The site on GrpE from the Patescibacteria group poses a problem of covering grease: its helices expose leucine, valine and phenylalanine side chains, bordered by charged residues. A binder has to shield the nonpolar surface from water while fitting its shape and accommodating those charges.

Target sequence: MTKTNKTKKAISKTKDIATKSTIQSLQDRLNRSLADYANLEKRIENQRQLYATLAVTSLFDKLLTVLDDFFVVQNNIKNQGLDMALQKLSKFLASEGLEEIEAVGCQFDPATMDCVEVIRGKNNHVLAVRQKGYKLNGQIIRPVKVVVGQSNKKIQKS

Starting design, a 64-residue minibinder: MMSIIEIPEELMEQFEEIYEFLEEEREEAKESGDKETEKAAEILLELADQLMEIVEKKRKKALA

Backbone model:
């Protein structure tokens, strides 16, 4: 039973096609594995950055409870040396991205402020600060607690 | 933007520098008889200790 030259060539061509298909399948698997690895690296880096952000925010949240007392003492100090020390601390914290939220004289902004008292005054404007608020890298970590003015003070039961 | 390891270390260094400076100011106020400044410096030193304790606890948790 001798196959013709056309039949032997057709069988050989079929094996060549099957081998190329196997090589292509292996290449596709390799490329998919490389892409999966790249995606995993990206996911690990994103998760690391998320944990770093949460840890820094948690740290500054705890520090702010003590820093409030620091700044109260500063407001009562007339000594230039102590005042310079506290300004140095404030500059360092600012360089780390901690920014005080400006509020006095501004219009009330519920995104950055928490109104804890309403008194007669310029309508919808901050008249006083009860507790300083801060941003960390542009993100609010503690809102300002403010006193807001109302030009026609109406005390509504809520 | 600092990492979670670098930020506690840099904060600790700054709080230690402020602590040392406050100690110097307290001693100068004590020698000059400025009791109001001396007492203010003592309060600030205690607050600086609290800041450093917070950072130290965070360092330990970050390494655990």
């Amino acid at each position: 039973m001798t196959k013709t030259n056309k039949t032997k060539k057709a069988i050989s061509k079929t094996k060549d096609i099957a081998t190329k298909s196997t090589i292509q399948s292996l290449q596709d698997r390799l490329n998919r594995s490389l892409a999966d690895y790249a995606n995993l690296e990206k996911r690990i880096e994103n998760q690391r950055q998320l944990y770093a952000t949460l840890a820094v925010t948690s740290l500054f949240d705890k520090l702010l409870t003590v820093l409030d007392d620091f700044f109260v003492v500063q407001n009562n100090i007339k000594n230039q040396g102590l005042d310079m020390a506290l300004q140095k601390l404030s500059k360092f914290l600012a360089s780390e991205g901690l920014e005080e939220i400006e509020a006095v004289g501004c219009q009330f902004d519920p995104a950055t402020m928490d109104c804890v008292e309403v008194i007669r005054g310029k309508n919808n404007h901050v008249l006083a600060v009860r507790q300083k608020g801060y941003k960390l890298n542009g993100q609010i970590i503690r809102p300002v607690k403010v006193v807001v003015g109302q030009s026609n003070k109406k005390i509504q039961k809520s | 933007m600092m990492s979670i390891i670098e930020i506690p270390e840099e904060l600790m260094e700054q709080f230690e520098e402020i602590y040392e400076f406050l100690e110097e100011e307290r001693e100068e106020a004590k020698e000059s008889g400025d009791k109001e400044t001396e007492k203010a410096a003592e309060i600030l030193l205690e607050l600086a200790d609290q800041l450093m304790e917070i950072v130290e606890k965070k360092r330990k948790k970050a390494l655990a």

The binder meets the site with two helices. All structures and outcomes here are computational predictions, judged at the interface, and none is measured.

## Variant 1: positions 10 and 51

Mutating E to Y at position 10 and L to Y at position 51 is predicted to destabilize the complex greatly. Originally, binder E10 touches target F92, and L51 sits against target L63, V66, L67 and F70. The variant has no reliable placement. Tyrosine may crowd that nonpolar patch, though either mutation could be responsible.

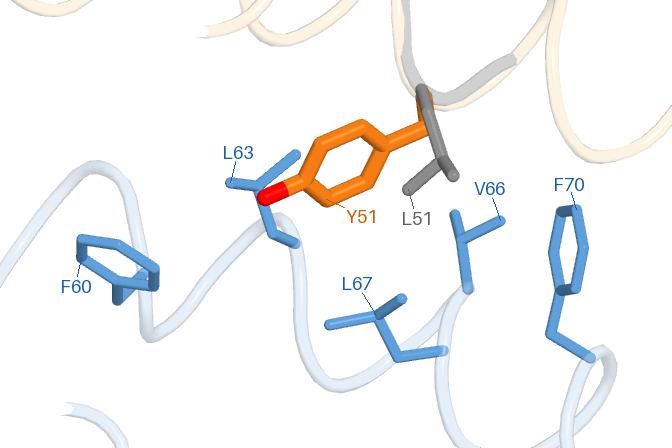
L to Y at position 51, overlaid on the earlier pose near target L63, V66, L67 and F70, with the old side chain gray, the new one orange and target residues blue. These views use one predicted model apiece and draw its polar contacts as dashes; the text counts only contacts that most of the models share.

## Variant 2: positions 44 and 47

With L to F at position 44 and L to I at position 47, the design ranks far lower. Binder L44 nestles among target F70, V73, L82 and L86, while L47 covers V66, D69 and F70. Both replacements are hydrophobic, yet the binding mode becomes uncertain, which suggests that shape matters too.

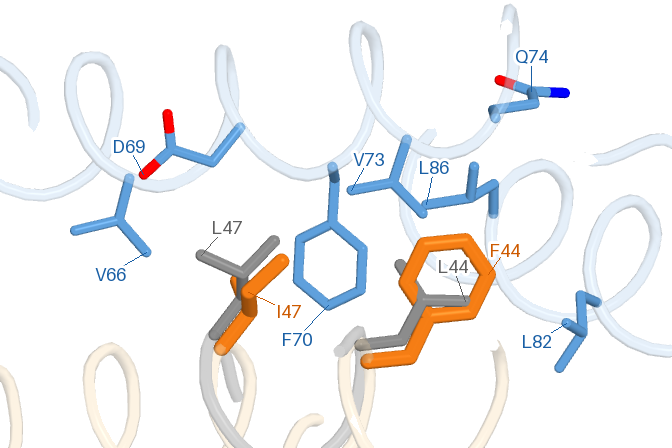
L to F at position 44 and L to I at position 47, with target V66, F70, V73, L82 and L86.

## Variant 3: positions 11 and 21

L to K at position 11 and F to Y at position 21 give a large drop in rank. Binder L11 lies against target L59 and F92, whereas K11 hydrogen bonds to target S95. Y21 retains contact with target G81 and A85, but the binder shifts and its I7 leaves target V56. Bringing a charge to a nonpolar surface is a plausible cause.

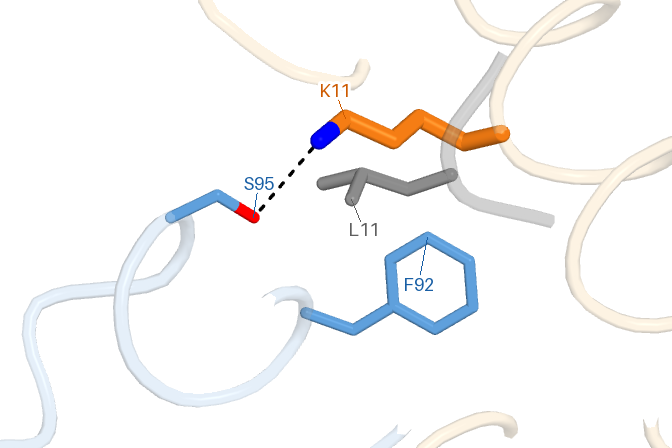
L to K at position 11 near target F92 and S95, with the old binder overlaid on the new pose.

## Variant 4: positions 3 and 47

Pairing S to R at position 3 with L to F at position 47 is predicted to destabilize the complex severely. Binder S3, in a loop, has no lasting target contact, while L47 covers target V66, D69 and F70. The variant cannot be placed confidently, so its contacts offer no explanation.

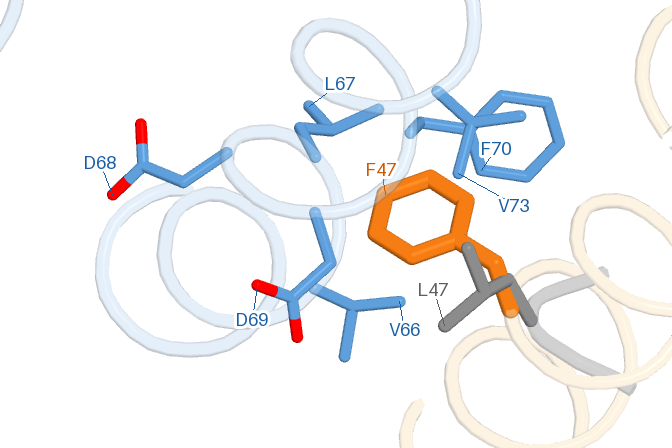
L to F at position 47, overlaid on the earlier pose near target V66, D69, F70 and V73.

## Variant 5: positions 34 and 54

D to M at position 34 and I to E at position 54 rank far below the running best, still the starting design. Binder D34 is a loop residue without a steady partner, but I54 rests on target K62 and L63. No dependable pose emerges. Glutamate could in principle pair with the lysine, but may be a poor cover for the leucine.

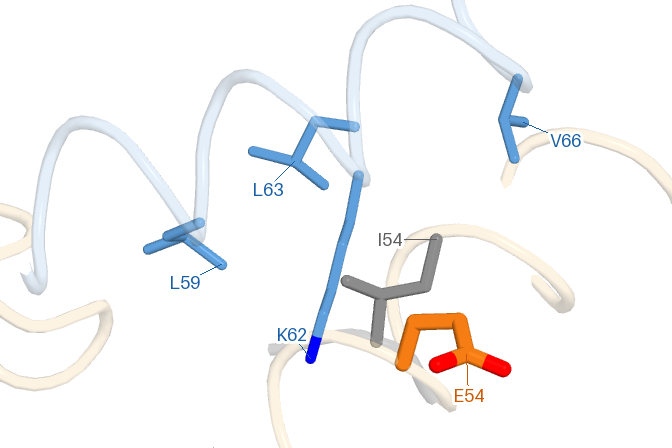
I to E at position 54, overlaid on the earlier pose near target K62 and L63.

## Variant 6: positions 11 and 18

The rank falls steeply with L to G at position 11 and I to V at position 18. Binder L11 contacts target L59 and F92, and I18 contacts L89. Both mutations remove nonpolar bulk, and glycine also tends to weaken helices, which may explain why the pose becomes uncertain.

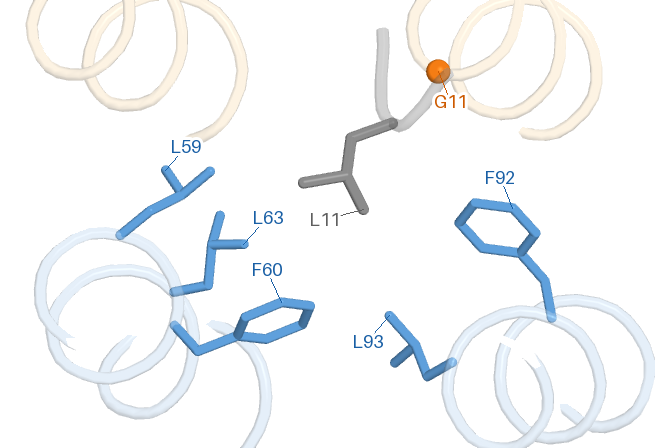
L to G at position 11, overlaid on the earlier pose near target L59 and F92.

## Variant 7: positions 47 and 55

L to Q at position 47 with V to M at position 55 is predicted to destabilize the complex substantially. Binder Q47 trades leucine's contacts with target V66, D69 and F70 for a hydrogen bond to D69. M55 reaches target L59, which valine only grazes, and the binder shifts. The new bond probably cannot repay the lost hydrophobic cover.

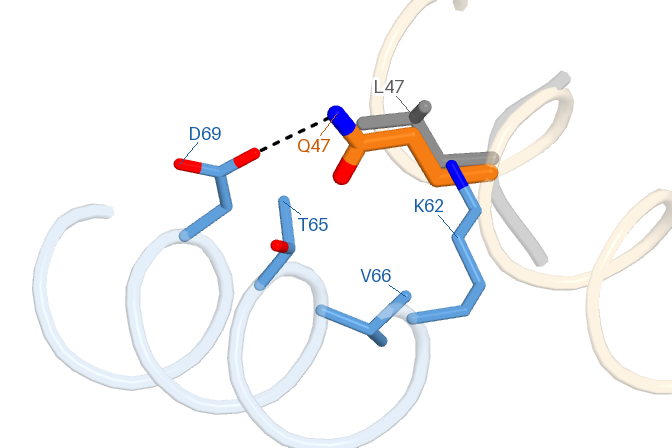
L to Q at position 47 near target V66 and D69, with the old binder overlaid on the new pose.

## Variant 8: positions 44 and 54

Changing L to Y at position 44 and I to H at position 54 sends the design far down the ranking. Polar rings replace the aliphatic side chains facing target F70, V73, L82 and L86 (position 44) and K62 and L63 (position 54), and no trustworthy pose results. This second setback with a ring at 44 hints at limited room there.

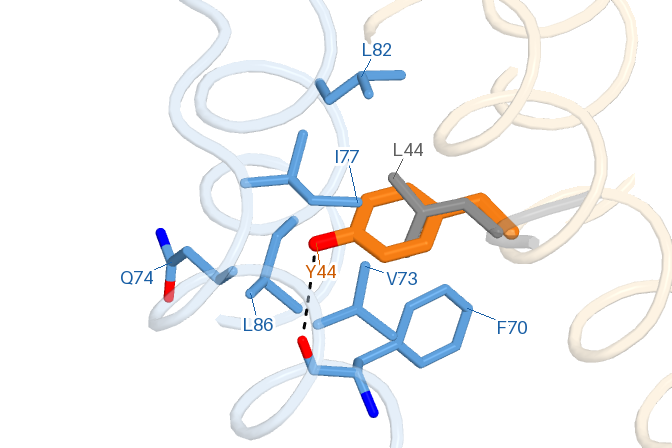
L to Y at position 44, with target F70, V73, L82 and L86.

## Variant 9: positions 21 and 40

F to E at position 21 and A to D at position 40 are predicted to stabilize the complex. Binder F21 lies over target G81 and A85, small residues that offer a ring little to grip, whereas E21 forms a salt bridge with target K88. D40, like the alanine, only brushes target I77 and L82. The bridge may help, though neither mutation is tested alone. Both carry forward in the new running best.

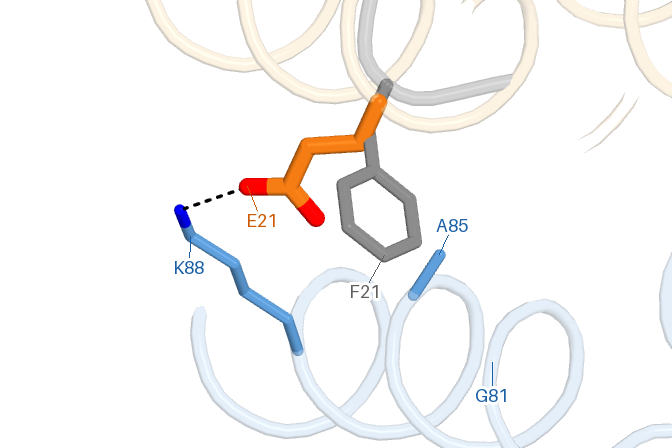
F to E at position 21, with target G81, A85 and K88.

## Variant 10: positions 14 and 21

Q to V at position 14 and E to D at position 21 leave the rank about level, and neither is kept. Binder position 14 switches from target F92 to L89. The shorter D21 loses the bridge to target K88, while binder E17 gains contact with that lysine. Either these changes offset each other or the bridge is dispensable.

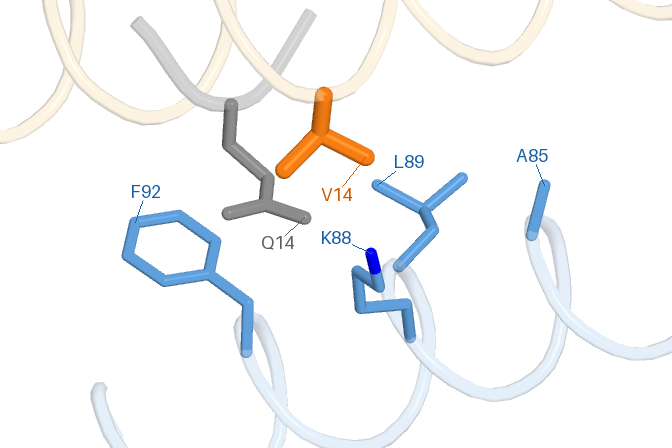
Q to V at position 14, with target K88, L89 and F92.

## Variant 11: positions 7 and 54

A variant with I to M at position 7 and I to S at position 54 ranks much lower. Binder M7 keeps target V56 and adds F92 and E96, but S54 holds only target K62, giving up L63. Uncovering that leucine may outweigh the added contacts, in keeping with the other polar replacements at 54.

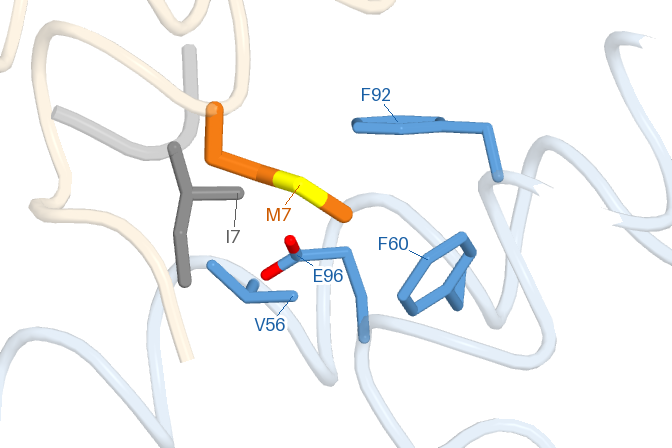
I to M at position 7, with target V56, F92 and E96.

## Variant 12: positions 11 and 58

L to M at position 11 together with K to F at position 58 ranks higher. In the running best, binder L11 contacts only target F92, while the flexible M11 also reaches L59, F60 and L63. F58 keeps lysine's contact with target L59 and adds A55. Both plausibly bury more nonpolar surface, so the credit cannot be divided. This variant becomes the running best.

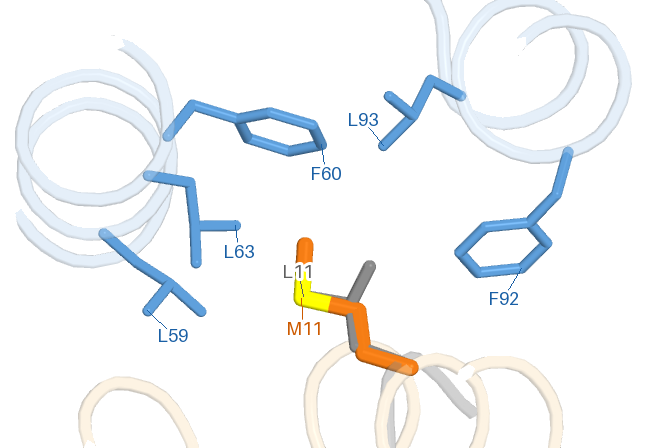
L to M at position 11, with target L59, F60, L63 and F92.

## Variant 13: positions 47 and 50

Introducing L to S at position 47 and Q to R at position 50 is predicted to destabilize the complex sharply. Binder S47 retains target F70 but loses V66 and D69, while R50 touches V66 just as glutamine does. The small, polar serine is the likelier culprit.

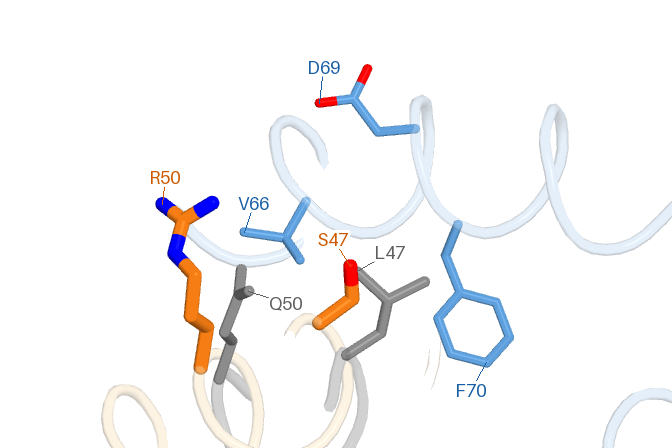
L to S at position 47 and Q to R at position 50, with target V66, D69 and F70.

## Variant 14: positions 14 and 49

Predicted stability hardly moves with Q to L at position 14 and D to E at position 49. Binder L14 adds target K88 and L89 to its F92 contact, and position 49 has no steady partner either way. Meanwhile binder M11 loses target F60 and Q50 loses V66, perhaps cancelling the gain. The running best stands.

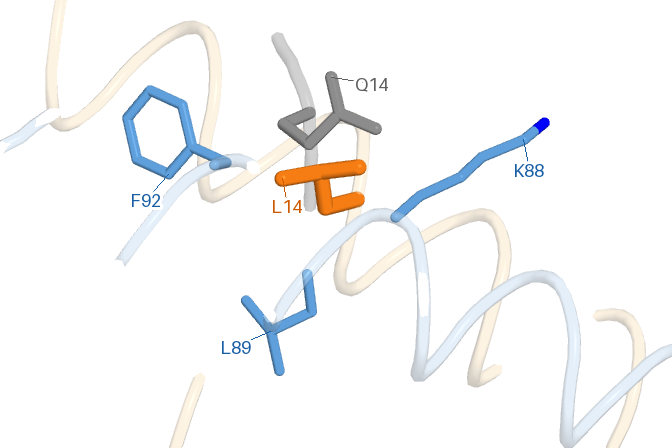
Q to L at position 14, with target K88, L89 and F92.

## Variant 15: positions 7 and 51

I to V at position 7 and L to A at position 51 rank about even with the running best and are not adopted. Binder V7 still meets target V56. A51 merely skims target L63 and V66, surrendering leucine's broad contact with these and with L67 and F70. The contacts do not explain why this costs so little.

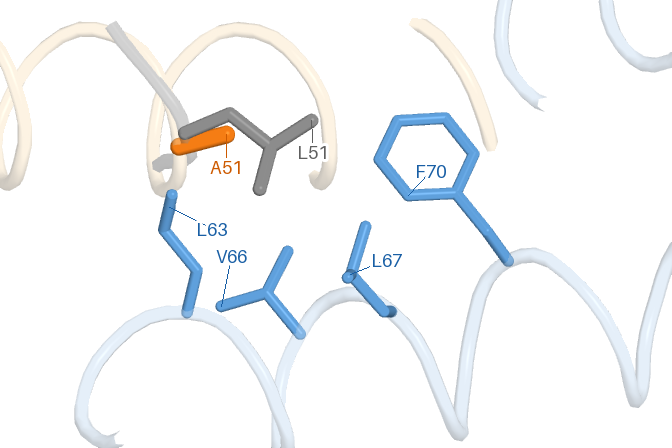
L to A at position 51, with target L63, V66, L67 and F70.

## Variant 16: positions 25 and 50

With E to Y at position 25 and Q to F at position 50, the complex is predicted to be greatly destabilized. Binder E25 lies against target G81 and L82, and Q50 against V66. With rings at both positions the placement becomes unreliable, possibly through crowding.

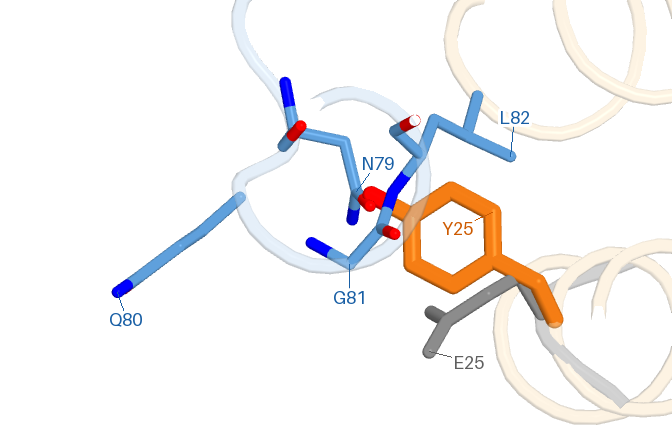
E to Y at position 25, overlaid on the earlier pose near target G81 and L82.

## Variant 17: positions 47 and 48

L to F at position 47 and A to V at position 48 make no clear difference in rank, so the running best stays. Binder F47 keeps target V66, D69 and F70 and adds V73, while V48 firms up alanine's faint contact with F70. Phenylalanine can evidently fit at 47, so variant 4 may reflect its other mutation or its different background.

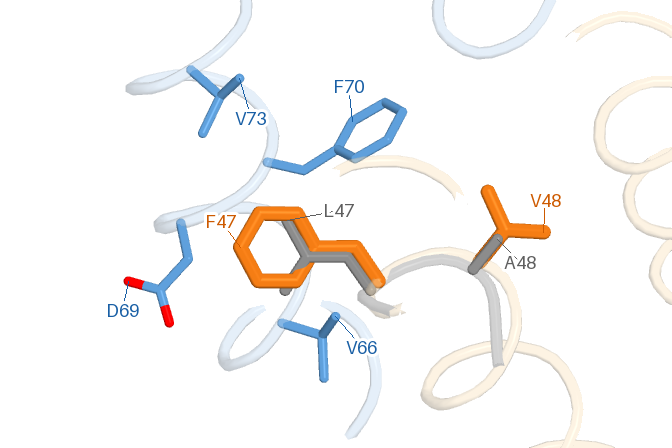
L to F at position 47 and A to V at position 48, with target V66, D69, F70 and V73.

## Variant 18: positions 4 and 15

I to V at position 4 and F to V at position 15 lower the rank drastically. Binder V4 preserves the contact with target A52. V15, however, loses phenylalanine's hold on target L89 and F92, and binder M11 slips off F60. Valine is probably too short to span the gap at 15.

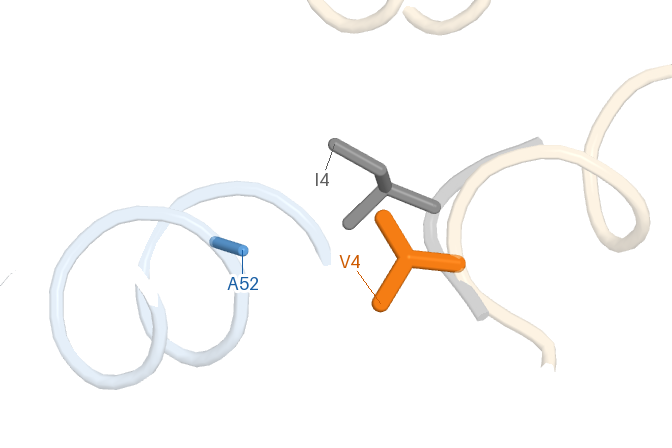
I to V at position 4 near target A52, with the old binder overlaid on the new pose.

## What the target wants

The best design overall is variant 12, which carries E21 and D40 from variant 9 along with M11 and F58. It ranks far above the start, with a confidently predicted interface.

Final sequence: MMSIIEIPEEMMEQFEEIYEELEEEREEAKESGDKETEKDAEILLELADQLMEIVEKFRKKALA

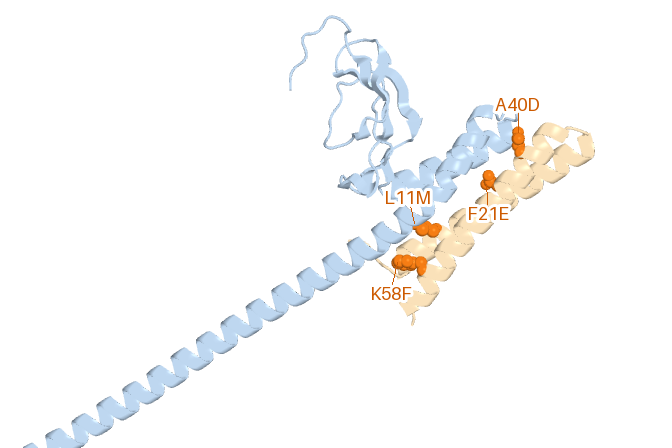
The whole final complex, with the target pale blue, the binder pale orange and side chains that differ from the start as orange spheres.

Because mutations come in pairs, individual preferences are inferences. On the binder's first helix, the predictions favor methionine at 11, reaching target L59, F60, L63 and F92, and a large hydrophobe at 15 against L89 and F92. On the second, they favor leucine at 44 among target F70, V73, L82 and L86, leucine or phenylalanine at 47 over V66 and F70, isoleucine at 54 over L63, and phenylalanine at 58 beside A55 and L59.

At the rim, binder E17 and E21 complement target K88, although the E21 bridge may be optional. Binder position 14 accepts several side chains, and 51 tolerates alanine.

The predictions argue against polar replacements at binder positions 11, 47 and 54, even those offering a hydrogen bond, against small residues at 11 and 15, and against rings at 44. More tentatively, they also disfavor tyrosine at 51 and rings at 25 and 50 together.